Q: The target is a cupin domain-containing protein from Pseudonocardia sp.

Target sequence: MTETAWGRRIVRAAARTAAAPLTGSESAQQVHTVVFPPGKRDRARRCEHHESAIYVLQGECELWSGDRLGQHDLVSAGDVVLLAPGVPRLLANRSVTAPLSIAVAVHSSERDCVVLMPELDQLVL

Starting binder: MTLEELFSKIEKAEDKVEISVIPYEPGINIVELETENGISKAKLSDKDVKKLHKFALKHAKKQAKIFEKALKQ

This is the structural model for those sequences.
């Protein structure tokens, strides 16, 4: 398995250069913040037409991605996840004590590229 | 919708909270707040957007304290 086999790449904070924060881009990207209380998760989804960038702002994010959500990663504050168009993903906060805050940047056009994948929700507890 | 009404929506939320910010004009944003109870929209200044994010995080931290207390019982 390589990172490119699933269209998923994680850039760890220690390996990053001094990159601009997520809010520094004006080039037709939309950014939204999601705050997960302890133990809460998202629904499985994909973005059909655009690359997604997920920036972990605070906490630890459990990421399942790829076909049948077969790839599992723990993503820490300061890390960035890059997902190719169409790659399934599910994000969760498995901490029992701390919130998870992320920022998601998707190319401009918005919500109409997002497809919920309820058939995948059961694959992750 | 006002900032205070958005705070009320967050206080009622028990699941994740999503805040989408779309620039509308200089210093003013269209904000969508999504909770398990629905989607709310407002026009908010940059300053008020920051307050909204801080409030959502503070609310999530309060839920963490409640959850932690329950585990200790």
């Amino acid at each position: 398995m390589t990172e490119t086999a699933w269209g998923r790449r994680i850039v760890r904070a220690a390996a990053r250069t001094a990159a601009a924060p997520l809010t520094g881009s004006e080039s037709a990207q939309q950014v939204h913040t999601v705050v997960f209380p302890p133990g809460k998760r998202d629904r499985a989804r994909r973005c059909e037409h655009h690359e997604s960038a997920i920036y972990v702002l605070q906490g630890e994010c459990e990421l399942w991605s790829g076909d049948r959500l077969g790839q599992h990663d723990l993503v820490s504050a300061g890390d960035v996840v890059l997902l190719a168009p169409g790659v399934p993903r599910l994000l969760a906060n498995r901490s029992v004590t701390a919130p998870l805050s992320i920022a998601v940047a998707v190319h401009s056009s918005e919500r109409d590229c997002v497809v919920l994948m309820p058939e995948l929700d059961q694959l992750v507890l | 919708m006002t900032l205070e009404e958005l705070f009320s929506k967050i206080e009622k939320a028990e699941d994740k909270v999503e805040i989408s910010v779309i620039p509308y004009e200089p210093g003013i944003n269209i904000v969508e707040l999504e909770t398990e109870n629905g989607i709310s929209k407002a026009k908010l200044s940059d300053k008020d957007v920051k307050k909204l994010h801080k409030f959502a995080l503070k609310h999530a931290k309060k839920q963490a304290k409640i959850f932690e207390k329950a585990l200790k019982q």

A: Every structure here is computed rather than measured, as is every verdict on whether binding rises, falls or holds.

Q: Is predicted binding gained or reduced with I39P+Q63M in the binder?

A: Neither; it's about unchanged, so the starting binder remains the template. Position 39, in the binder's third strand, makes no steady target contact as isoleucine or proline. In its second helix, M63 rests against target P37 as the glutamine did.

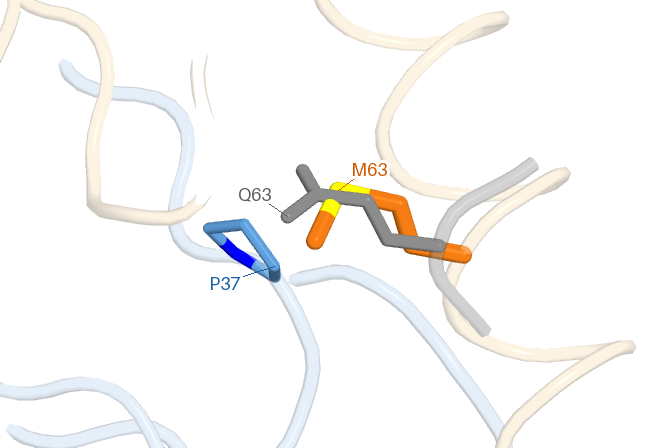
Q63M beside target P37, with the old side chain gray, the new one orange and target residues blue. Dashes in these pictures mark polar contacts in a single prediction; the text goes by what most predictions agree on, which may be fewer bonds.

Q: How should K16A+L57F be ranked against the template?

A: Below it in predicted binding, with no reliable placement on the target. The binder's loop residue K16 lies against target V34 and F36 and forms a salt bridge with D42, while its helical L57 meets target Q58 and P99. Shrinking the first or enlarging the second could be responsible.

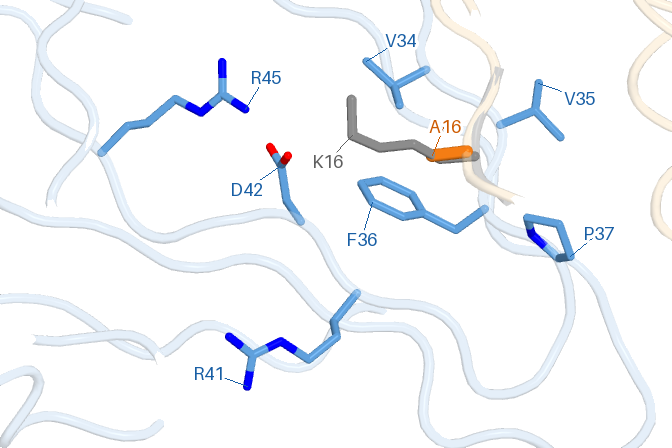
K16A near target V34, F36, D42 and R45.

Q: K41R: keep or toss, binding-wise?

A: Either. Predicted binding is essentially unaffected, and the template stays. The swap preserves a positive charge in the third strand, where neither side chain steadily contacts the target.

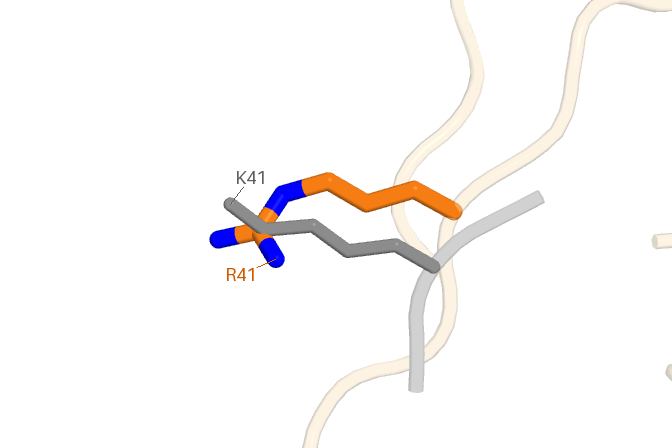
K41R, with no target residue close enough to draw.

Q: Is D15R+L57F expected to hold onto the target as well as before?

A: No, less well, and its position becomes uncertain. The binder's loop residue D15 only grazes target P37, K40 and R41, but arginine would bring positive charge toward two basic residues. L57F is also common to both weaker mutants, so crowding near target P99 is another suspect.

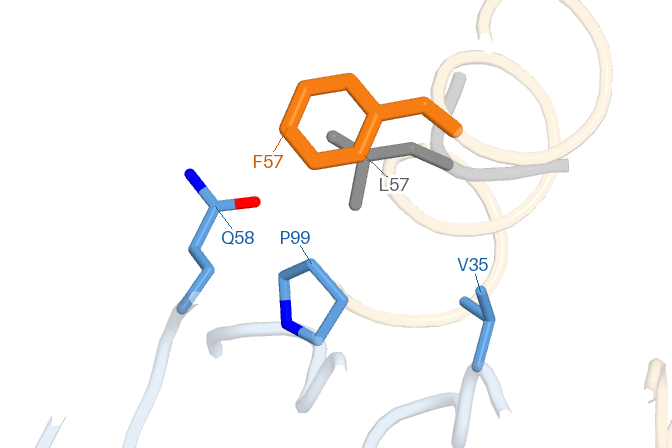
L57F overlaid on the template's pose, with target V35, Q58 and P99.

Q: Does the model show binding gained or reduced with I39F?

A: Neither, so it isn't adopted. The larger ring just brushes target R111, and binder S20 picks up packing against target H32, apparently too little to matter.

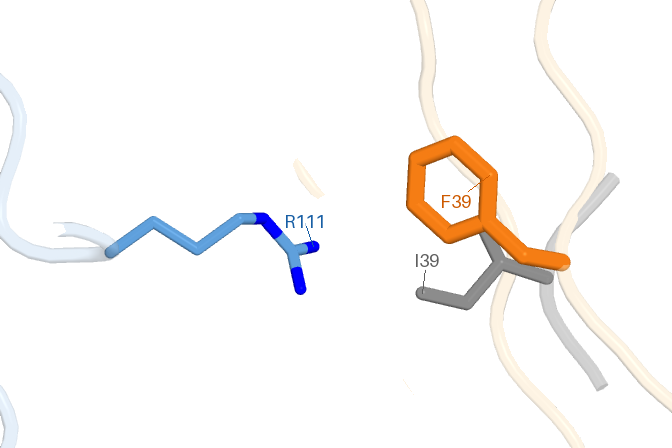
I39F near target R111.

Q: Where should E32A rank in predicted binding?

A: About level with the template, which stays. Alanine removes a salt bridge between the binder's second strand and target R111. That pairing seems dispensable, perhaps because water competes for both charges.

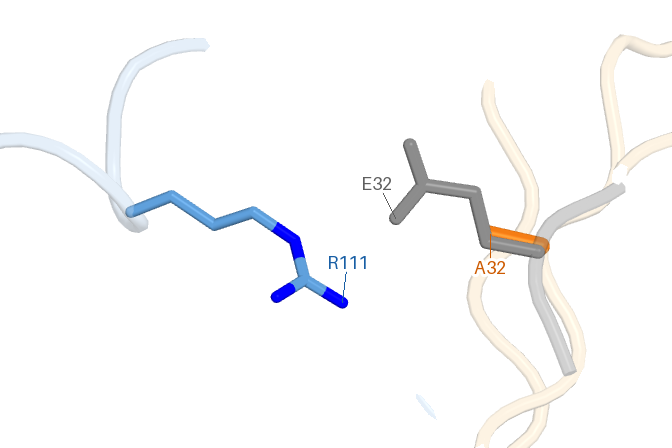
E32A near target R111.

Q: Keep or toss Q63L?

A: Keep; predicted binding improves, making this the template. Leucine still packs against target P37. Binder A56 and L57 now reach target V35, although L57 loses target Q58. A nonpolar side chain suits a proline ring, but methionine brought no gain alongside I39P, so leucine's branched shape may matter too.

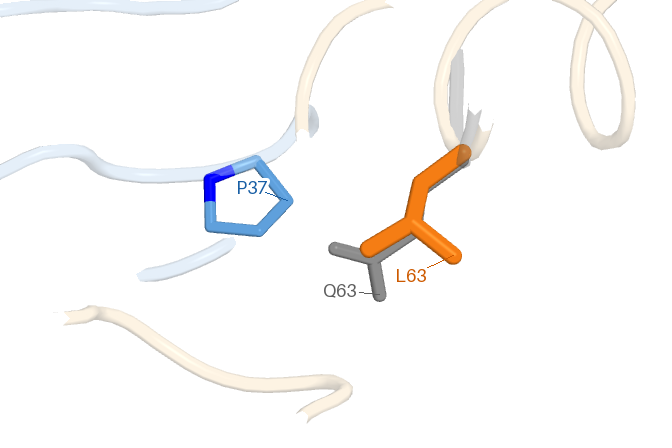
Q63L beside target P37.

Q: Does E14P+D15N still hold on as well in the model?

A: No, far less well, with no dependable binding arrangement. Both original loop residues only skim target P37 and K40, and D15 also R41. The mutations remove two negative charges near that basic patch, and proline may distort the loop leading into the binder's first strand. Their effects can't be separated.

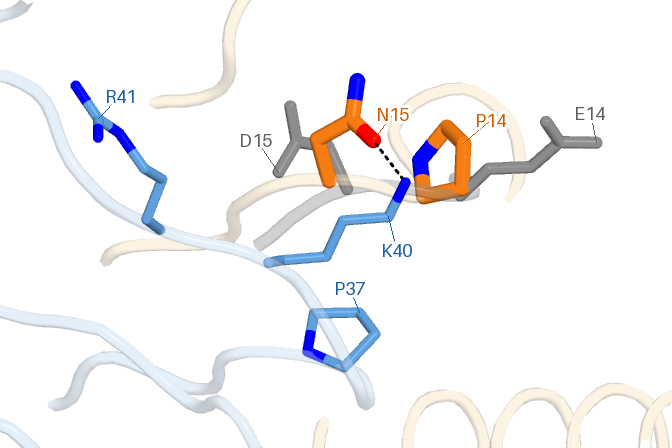
E14P+D15N near target P37, K40 and R41.

Q: Is predicted binding gained or reduced with S20I?

A: Gained, and the template takes it on. In the first strand, serine packs against target H32 and hydrogen-bonds to it. Isoleucine gives up the bond but keeps the packing. Its nonpolar surface or preference for strands may help.

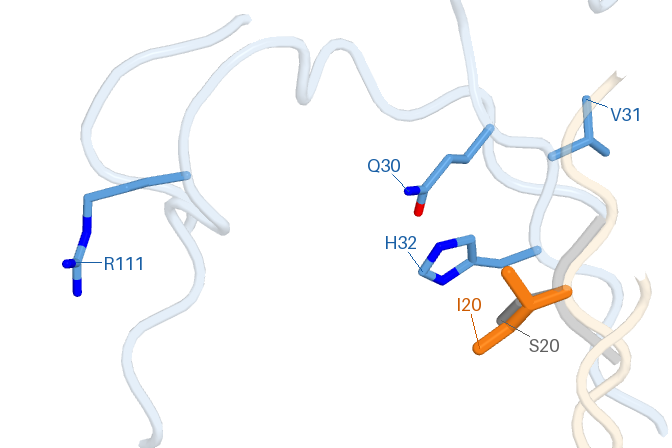
S20I near target Q30, V31 and H32.

Q: How does P23T+E68D rank against the template?

A: Far below it in predicted binding, with no clear placement. Binder P23, in the first strand, hardly reaches target Q29, and helical E68 hardly reaches target T97. Such faint contacts don't explain the loss.

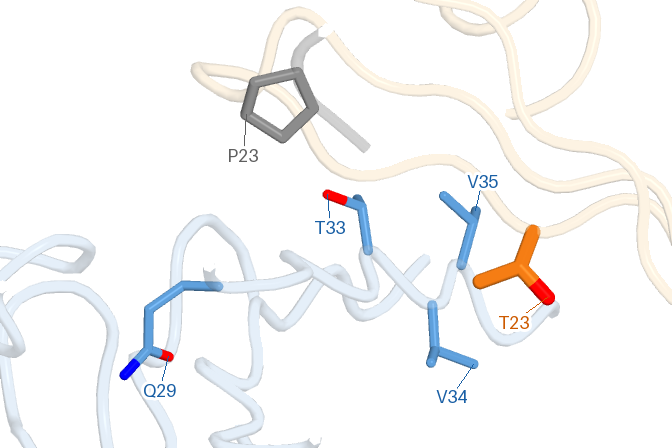
P23T overlaid on the template's pose, with target Q29, T33, V34 and V35.

Q: A60L: keep or toss?

A: Toss; predicted binding worsens sharply, and the model can't settle on a complex. The binder's helical A60 nestles against target P37 and P99. As this is the only mutation, the likely lesson is that a methyl group fits there and leucine is too large.

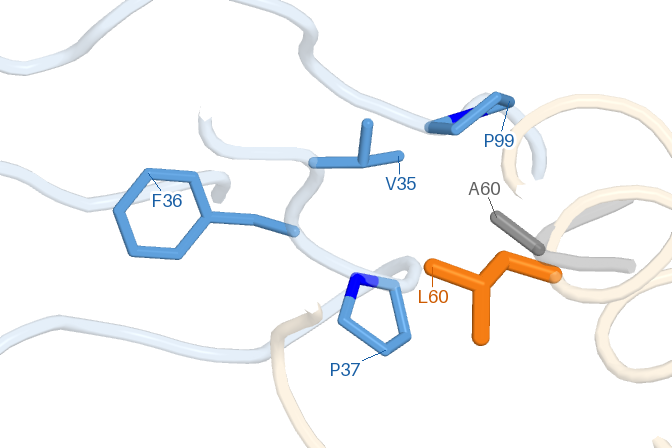
A60L near target V35, P37 and P99.

Q: Is L57F+A60K expected to hold on as well as the template?

A: No, far less well, without a trustworthy pose. Both mutations enlarge helix residues that meet target P99, and lysine adds charge between two target prolines. Crowding at 60 could suffice, leaving L57F's share unknown.

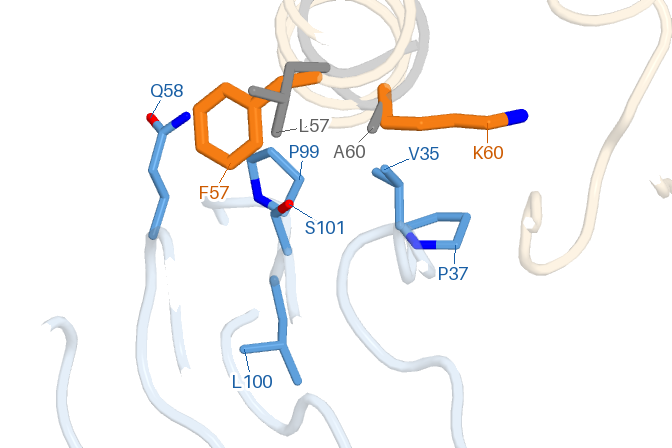
L57F+A60K near target P37, Q58 and P99.

Q: Is binding gained or reduced with V17F+A60R?

A: Greatly reduced in the prediction, again without a reliable placement. Binder V17 hydrogen-bonds to target V35 through its backbone, which phenylalanine could in principle also do. Arginine at 60 fits the pattern of crowding against target P37 and P99, though V17F may contribute.

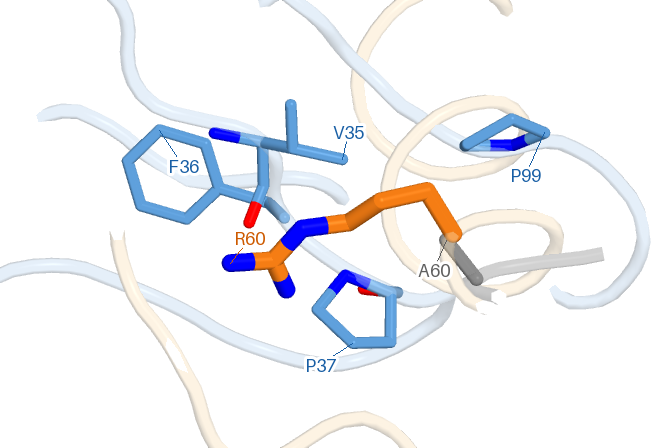
A60R overlaid on the template's pose, with target V35, P37 and P99.

Q: How should I22R+K61E be ranked?

A: Above the template in predicted binding, so both mutations carry forward. In the first strand, R22 keeps isoleucine's packing on target Q30, despite nearing the like charge of target R111. In the helix, E61 lies against target P99 as lysine did. These contacts don't explain the gain or single out either mutation.

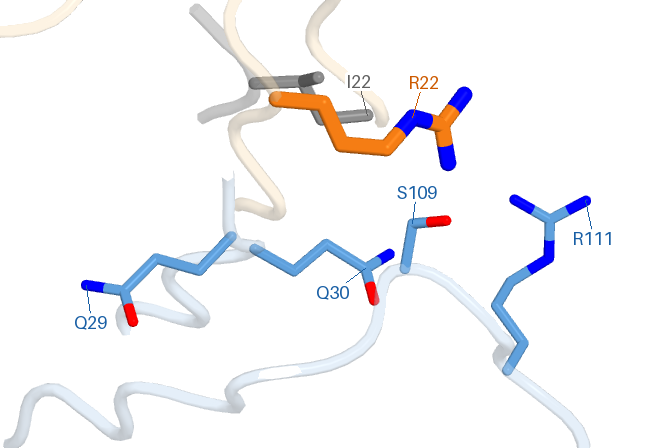
I22R near target Q30 and R111.

Q: Keep or toss I20A+F67Y?

A: Either. Predicted binding is about the same, and the template stays. Alanine retains target H32 but loses isoleucine's contact with Q30. Helical Y67 rests on target P38 like the phenylalanine, and binder L57 regains target Q58. Unless tyrosine compensates, position 20 needs little bulk, so the earlier gain may owe more to replacing polar serine.

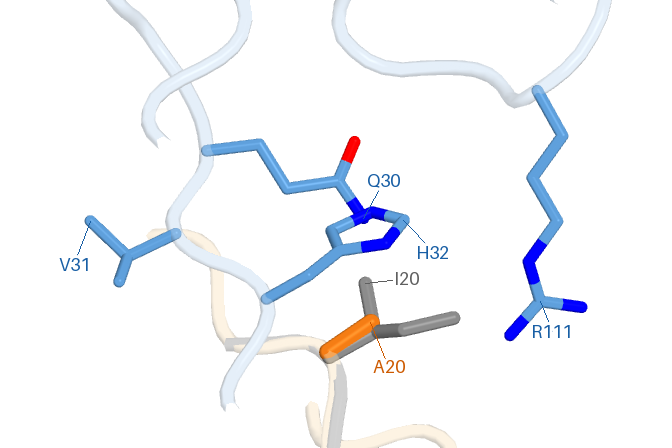
I20A near target Q30 and H32.

Q: Does K16V+H53Q still hold on as well in the model?

A: Yes, and even better, so it becomes the template. V16 keeps target F36 but gives up V34 and the D42 salt bridge, while shedding a like charge near target R45. In the helix, histidine's hydrogen bond to target S101 gives way to one from glutamine to target T33, where packing persists.

Binder D15 and E18 gain packing on target K40 and H32 respectively, though E18 nears the negative D42. Binder A56 and A60 lose target V35 and P99 respectively. Relieved repulsion or the new hydrogen bond could explain the improvement, but neither mutation is tested alone.

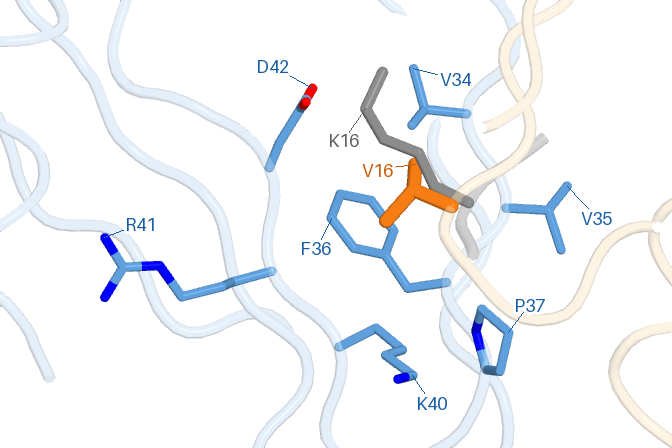
K16V near target V34, F36 and D42.

Q: Which design is best overall?

A: The one carrying K16V+S20I+I22R+H53Q+K61E+Q63L. It is predicted to bind far better than the start, with a confidently modelled interface.

Final binder: MTLEELFSKIEKAEDVVEIIVRPYEPGINIVELETENGISKAKLSDKDVKKLQKFALKHAEKLAKIFEKALKQ

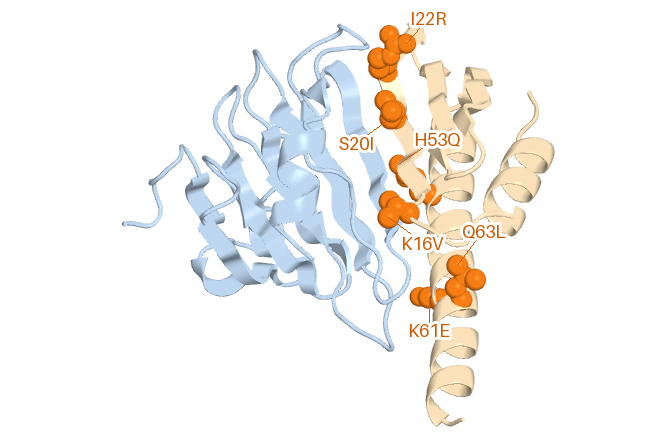
The final complex, with the target pale blue, the binder pale orange and side chains that differ from the start as orange spheres.

Q: What does this target want from a binder?

A: The predictions favor a strand whose backbone pairs with the target's: binder V17, I19 and V21 with target V35, T33 and V31. Alongside, they favor nonpolar side chains at binder 16 and 20, against target F36 and H32, and accept arginine at 22, against target Q30.

The binder's second helix covers a proline-rich surface, with L57 on target P99, L63 on P37, A64 and an aromatic 67 on P38, and L71 on V96. Polar Q53 and E61 hydrogen-bond to target T33 and Q58. Binder E18, E32 and E34 form salt bridges with target R45, R111 and R43, although E32 appears optional.

Above all, the predictions favor keeping binder position 60 small. They also caution against L57F, removing the negative charges at 14 and 15, and P23T+E68D, though that evidence comes only from paired mutations.